Side-chain replacements in a nanobody against 2-iminobutanoate/2-iminopropanoate deaminase

The target is 2-iminobutanoate/2-iminopropanoate deaminase from Actinomycetes.

Target sequence: MTISTYFPNSRRPTGAFSPAVRAGAMVFTSGHVGTDPETGQVAGDDIAAQTRATMESIGRTLEAAGAGFADVVSMTVYLTHGEDLRGMDAVYREFFDGTFPARSTVTVAGLARPDFRVEIDAIAIA

Starting nanobody, the first parent sequence: QVQLQESGGGLVQPGGSLRLSCAASGRTSYLAAMGWFRQAPGKGREFVASIIWRTGKTDYTDSVKGRFTISRDNAKNTMYLQMNNLKPEDTATYYCARSFSAKGFRKAERANKWGQGTQVTVSS

This is the structural model for those sequences.
């Protein structure tokens, strides 16, 4: 089985991880956070802006790996504030039509930077 | 990544018709919603029409309702804009756009992929 790595915009990442890995039909994304792709800064300090930026980033990464949101079977959502659940959900649901993938949503002590409110990863079958 | 390529623009007299096409590369799973925007010189990109890929549900800006029809051909991965009864104010560069939102979109900032644009000029 060949294992391939994928980079949105064909750009090599600066961290010690691949944005996506494909093993056969399975595509795994790394955790993605709510940064503005133009500036690299957080997309806003509210959960709605960060969730949208996170989901848009996952979309680009899945596409680079030959998948899309319709292929996603599982997502994990990490929140730093439990009260953000409803605001995250309101944006998150916009990316799926009728049928949702499996999901775990957990509140964690923190993410890689204190201004990140959400991180999401995805597993797709494509 | 998906690539979007518009075609079908041109010069037409008022009252005439044109049909724009937007071919999308890749799989239909990449296309949640597609749309047409237009930009006249010195103005921002304005929403014209959108279509939700899976359901075919359409949305139009008021000034084009009854004159323009958006459609898609899933087998060809292509979206169309049939423009009838064209008016001088329809003159613009027309852009095809994709959003990951499965609910459709009207705002240009919700688009995450754009074509290069095709010119439509309506003049006597």
């Amino acid at each position: 089985m060949t294992i391939s790595t994928y980079f949105p915009n064909s750009r090599r990442p600066t961290g010690a991880f691949s944005p996506a890995v494909r093993a056969g039909a399975m595509v795994f994304t790394s955790g993605h956070v709510g940064t503005d792709p133009e500036t690299g800064q957080v997309a806003g300090d509210d959960i709605a802006a960060q969730t949208r930026a996170t989901m848009e980033s996952i979309g680009r990464t899945l596409e680079a790996a030959g998948a899309g949101f319709a292929d996603v079977v599982s997502m994990t959502v990490y929140l730093t504030h439990g009260e953000d659940l409803r605001g995250m959900d309101a944006v998150y649901r916009e990316f799926f039509d009728g049928t949702f993938p499996a999901r775990s949503t957990v509140t964690v002590a923190g993410l890689a930077r204190p201004d990140f409110r959400v991180e999401i990863d995805a597993i797709a079958i494509a | 990544q998906v690539q979007l390529q518009e075609s079908g623009g041109g010069l037409v007299q008022p009252g005439g018709s044109l049909r724009l096409s937007c071919a999308a590369s890749g799989r239909t799973s990449y296309l949640a919603a597609m749309g047409w925007f237009r930009q006249a010189p010195g103005k921002g990109r304005e929403f014209v029409a959108s279509i939700i890929w899976r359901t075919g549900k359409t949305d139009y800006t008021d000034s084009v309702k009854g004159r323009f029809t958006i459609s898609r051909d899933n087998a060809k991965n292509t979206m169309y804009l049939q423009m009838n009864n064209l008016k001088p104010e329809d003159t613009a560069t027309y852009y095809c756009a994709r959003s990951f939102s499965a609910k459709g979109f009207r705002k240009a900032e919700r688009a995450n992929k754009w074509g290069q644009g095709t010119q439509v000029t309506v003049s006597s």

All structures here are modeled, and the effects on binding are estimates that no experiment has tested.

The first variant, Y30H+R110P, is predicted to bind less well than the parent sequence. In CDR1, Y30 rests against target E63, G66 and A67, whereas histidine touches A67 and G68. In CDR3, proline removes a positive charge from beside target R52, but also gives up the packing there. Either replacement could be responsible, and neither is kept.

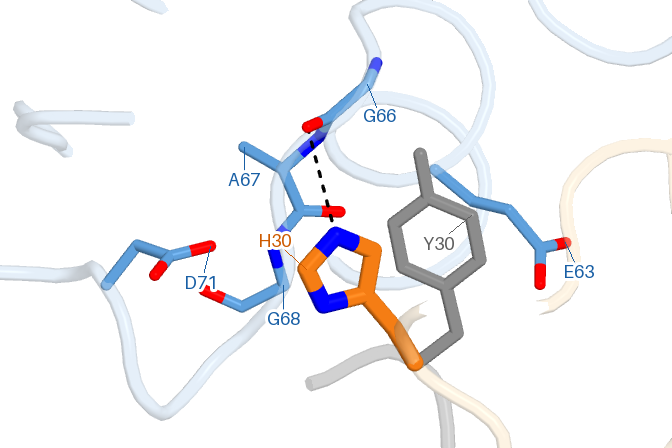
Y30H is shown near target E63, G66, A67 and G68, with the old side chain gray, the new one orange and target residues blue. Each close-up shows one of several predicted models, with close polar atoms joined by dashes; the discussion ignores those that don't recur across predictions.

The A102V+N112D variant probably binds worse, according to the modeling. Valine keeps the CDR3 backbone hydrogen bond to target E94 but loses alanine's contact with F96. Aspartate trades the hydrogen bond between binder N112 and target E56 for a salt bridge to target R60. The new charge pair apparently does not offset the combined losses, so the parent sequence stays.

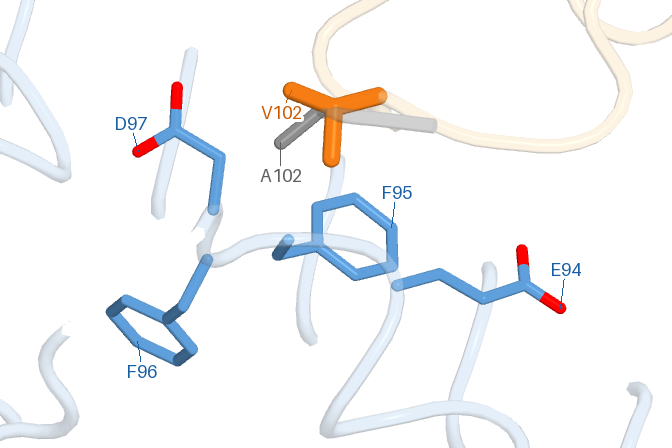
A102V is shown beside target E94, F95, F96 and D97.

For R54V+S101T, predicted affinity shows no real departure from the parent sequence. Valine in CDR2 gives up the salt bridge to target D97 and finds no lasting partner, while threonine in CDR3, like serine, only grazes target E94. The contacts do not explain why losing the bridge has no net cost here. The pair is not carried forward.

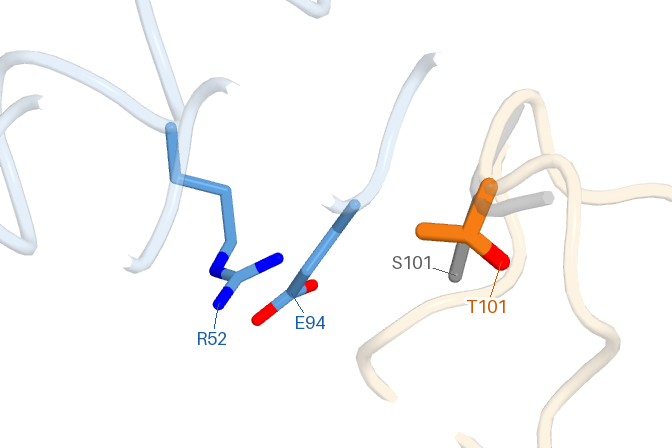
S101T is shown with target R52 and E94.

Next comes S29L+F100I, whose computed binding is far weaker than that of the parent sequence. Binder S29 originally hydrogen-bonds to target D71, and F100 in CDR3 nestles among target E56, G59, R60, F69 and F95. Leucine cannot make that hydrogen bond, and isoleucine lacks the ring. The variant cannot be placed reliably on the target, so its contacts are unknown.

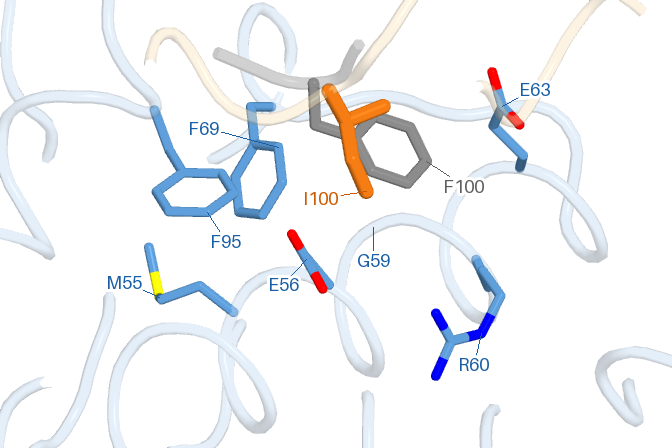
The F100I replacement of this pair is shown with target E56, G59, R60, F69 and F95.

With F100I alone, modeled binding appears greatly diminished, and again no dependable binding position emerges. This replacement is therefore enough to cause a large loss without S29L. A flat ring likely fits against the target helix at G59, which has no side chain, and reaches target F69 and F95 in a way that the shorter, branched isoleucine cannot.

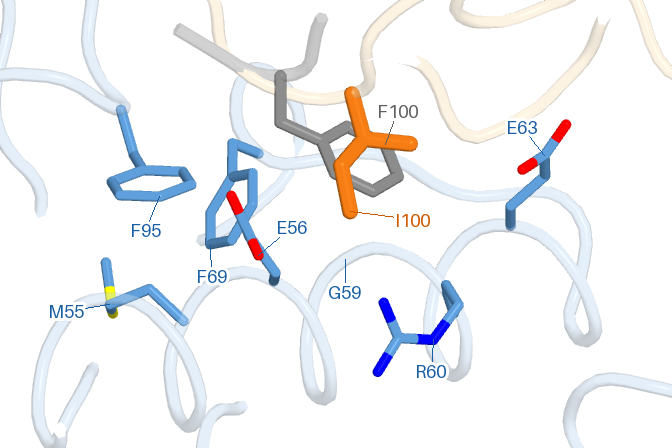
F100I is shown amid target M55, E56, G59, R60, E63, F69 and F95.

R54I is predicted to be very harmful to binding. Isoleucine loses both the salt bridge and the packing with target D97, and the CDR1 contacts shift as well. Losing the charge pair is a plausible cause, but an incomplete one, since R54V also lost it and was tolerated in the company of S101T. The parent sequence keeps R54.

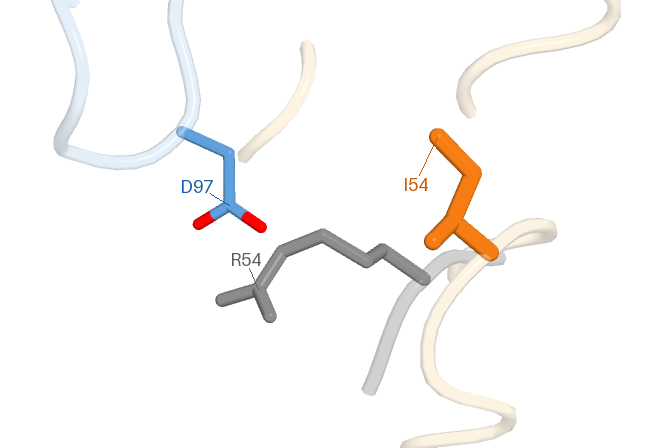
R54I is shown with target D97.

In terms of predicted binding, N112H makes the nanobody inferior to the parent sequence. Histidine leans on target R60 instead of hydrogen-bonding to E56. The variant containing N112D made a similar switch of partners and also fell behind, which suggests that the small, neutral amide suits this spot on the helix.

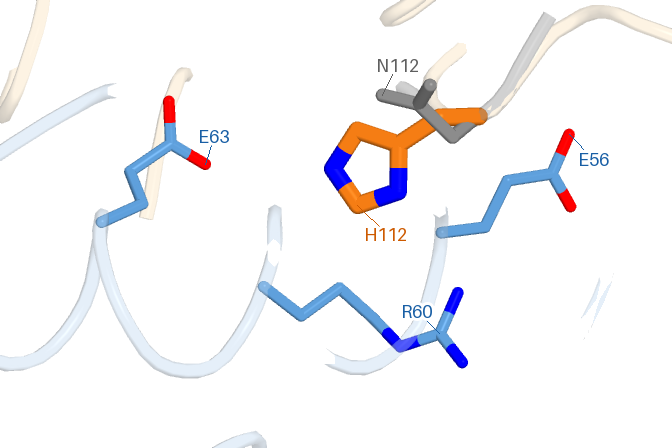
N112H is shown near target E56, R60 and E63.

The F100Y variant is expected to bind worse. Tyrosine retains most of the ring's contacts, loses the one with target R60, and adds hydrogen bonds to target E63 and the G59 backbone. Extra hydrogen bonds need not be a gain: a hydroxyl must shed water and find room, and this site may charge more for that than the bonds repay.

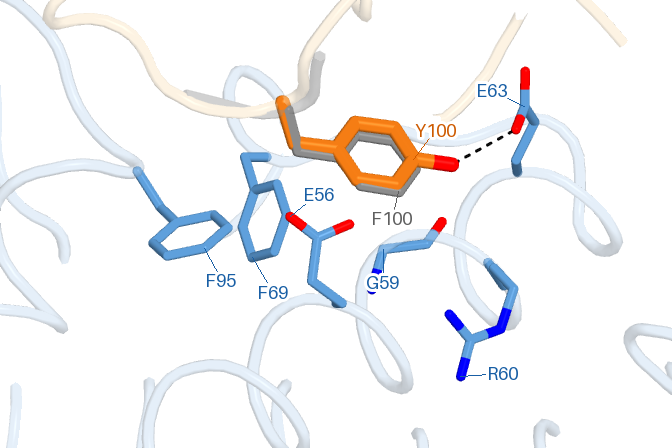
F100Y is shown among target E56, G59, R60, E63, F69 and F95.

The affinity estimate for R54H is a steep decline from the parent sequence. Histidine still touches target D97 but, being shorter and mostly uncharged, forms no salt bridge. As with R54I, binder S29 and Y30 lose contacts too, so the cost may extend beyond CDR2. The starting design remains the parent sequence.

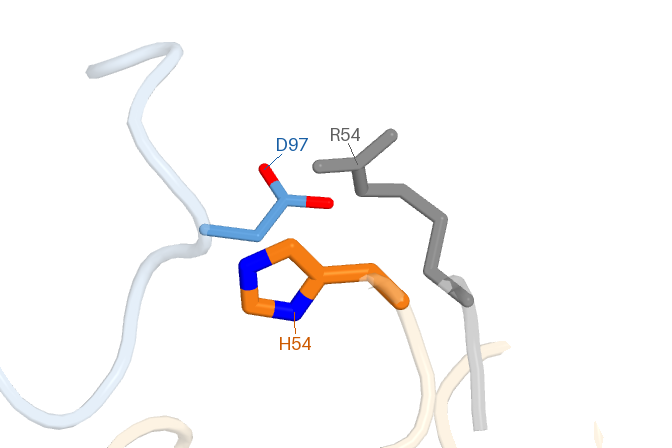
R54H is shown next to target D97.

For A102L, computed binding is on par with that of the parent sequence. Leucine preserves the backbone hydrogen bond to target E94 and the contacts with F96 and D97, and also reaches F95. There seems to be room for a larger nonpolar side chain, but filling it brings no clear benefit in this variant, which is set aside.

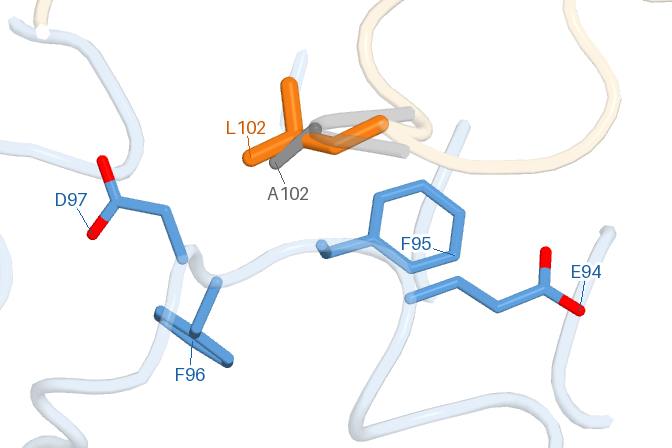
A102L is shown alongside target E94, F95, F96 and D97.

In the presence of Y30N, predicted binding appears enhanced. Where tyrosine lay across target E63, G66 and A67, asparagine hydrogen-bonds to the backbone of G59 and F69 and touches E63 and G68. Binder R27 gains a hydrogen bond to the target A64 backbone, although binder S29 loses its bond to target D71. The compact amide probably lets CDR1 settle against exposed main chain. This variant becomes the parent sequence.

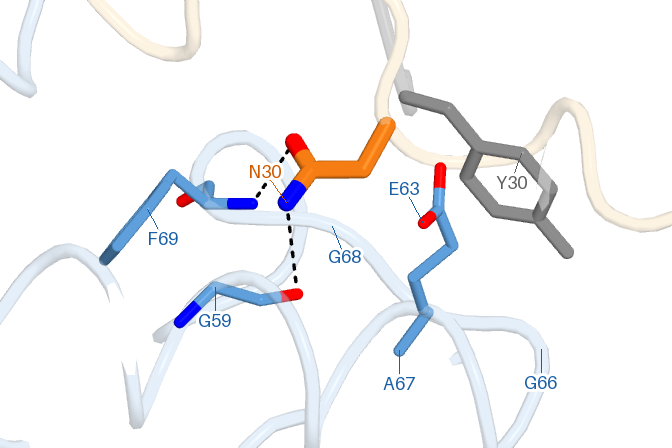
Y30N is shown with target G59, E63, G66, A67, G68 and F69.

R98K is computed to do great harm to binding. Lysine at this CDR3 position keeps the salt bridge to target E63, so positive charge alone seems insufficient. Meanwhile binder R27 loses contact with target E63, and binder S29 its packing with target G66 and hydrogen bond to A67. Arginine's longer reach and broad, flat tip may support an arrangement that lysine cannot.

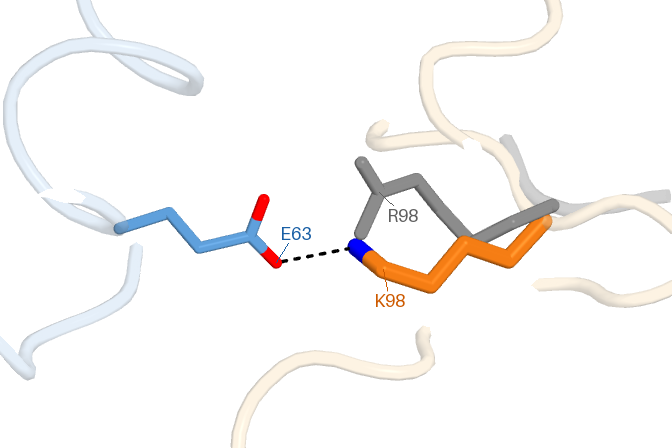
R98K is shown with target E63.

K103W presumably leaves the nanobody level with the parent sequence in modeled binding. Lysine touches only target E94, while tryptophan adds contact with R93 and a hydrogen bond to the F96 backbone. These additions may merely balance the loss of a positive charge near an acidic surface. K103 is retained.

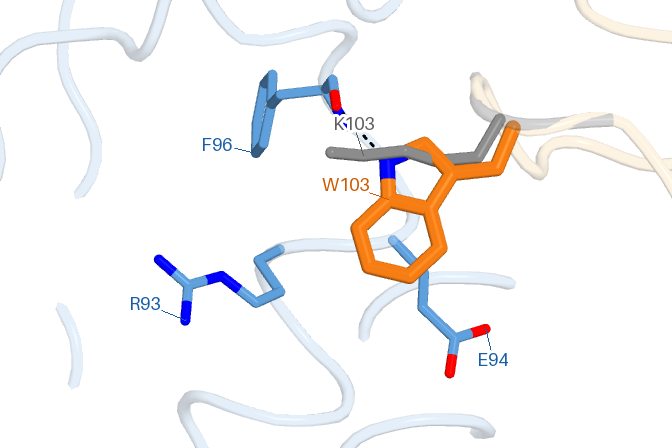
K103W is shown near target R93, E94 and F96.

The R98L variant binds far worse in the prediction. Leucine cannot pair with target E63 and makes no persistent contact of its own. Binder Q1 and V2 regain contact with that glutamate, evidently without compensating. Together with R98K, this points to a need for arginine's shape as well as its charge.

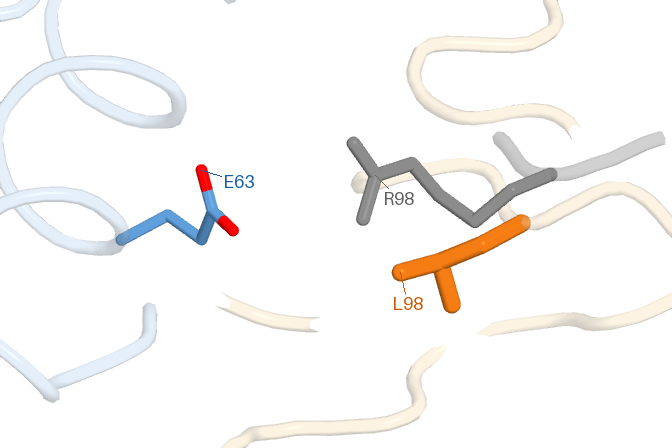
R98L is shown beside target E63.

For S101A+A102L, estimated affinity improves on the parent sequence. Serine only brushed target E94, whereas alanine sits against F95. Leucine has the same partners that A102 has in this parent, target E94 through D97, and binder K103 gains a backbone hydrogen bond to E94. A102L alone was neutral before Y30N was adopted, so the gain may come from S101A or from the combination, perhaps through a snugger nonpolar fit. Both replacements join the parent sequence.

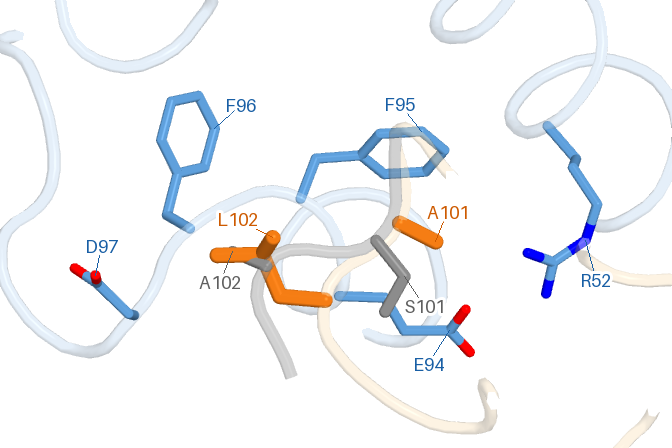
S101A+A102L is shown with target R52, E94, F95, F96 and D97.

Turning to S29N+R110N, predicted binding is weaker than that of the new parent sequence. N29 still touches target G66 and A67, but its hydrogen bond moves from the backbone of A67 to that of G66. N110 relieves the like-charge pairing with target R52 while losing nearly all contact with it. The two effects cannot be separated, and the pair is dropped.

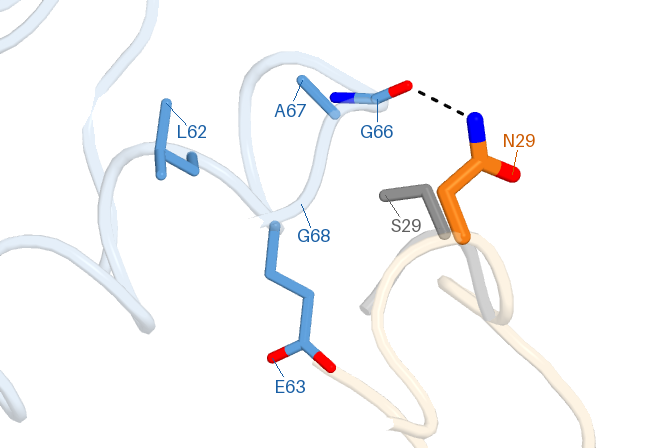
S29N is shown near target L62, E63, G66, A67 and G68.

With R110Y+N112H, modeled binding appears sharply diminished. Tyrosine keeps the contact with target R52 and spreads onto V91, E94 and F95, while histidine loses the hydrogen bond to target E56. CDR2 gains contacts as CDR1 loses hydrogen bonds to the backbone of target A64 and A67, hinting that the whole nanobody shifts. N112H was unfavorable alone in an earlier parent, but the share owed to R110Y is unknown.

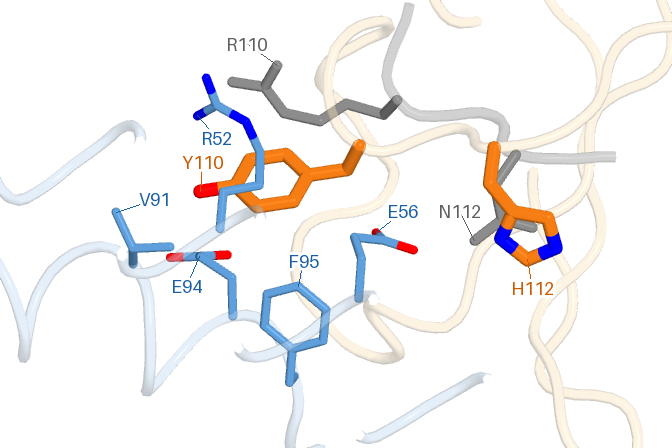
R110Y+N112H is shown with target R52, E56, V91, E94 and F95.

The best design overall carries Y30N+S101A+A102L. It is predicted to bind far better than the starting nanobody, and its interface is modeled with confidence.

Final sequence: QVQLQESGGGLVQPGGSLRLSCAASGRTSNLAAMGWFRQAPGKGREFVASIIWRTGKTDYTDSVKGRFTISRDNAKNTMYLQMNNLKPEDTATYYCARSFALKGFRKAERANKWGQGTQVTVSS

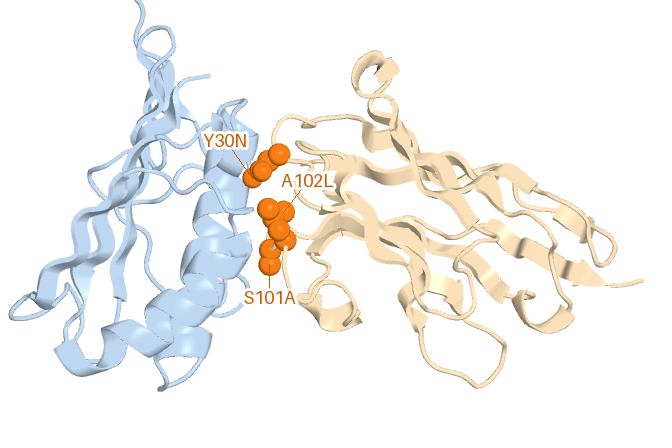
The whole final complex is shown with the target pale blue, the binder pale orange and the side chains that differ from the start as orange spheres.

Against this target, the predictions favor an interface built on binder F100, whose plain aromatic ring lies by target G59, F69 and F95, and binder R98, paired with target E63. Around these they favor a small amide at binder position 30 to bond with the target backbone, and nonpolar alanine and leucine together at 101 and 102 against the target stretch from F95 to D97. They also support keeping binder N112 for target E56 and binder R54 for target D97, although R54V+S101T shows that this last pairing is not always required.

The predictions argue against isoleucine or tyrosine at binder position 100, lysine or leucine at 98, isoleucine or histidine at 54, and histidine at 112. Tryptophan at 103 offers no clear gain. Every variant replacing binder R110 fares worse despite removing a like charge near target R52, though none changes it alone. Overall, the modeling favors side chains that fit closely and preserve neighboring interactions, and added contacts alone are a poor guide to predicted binding.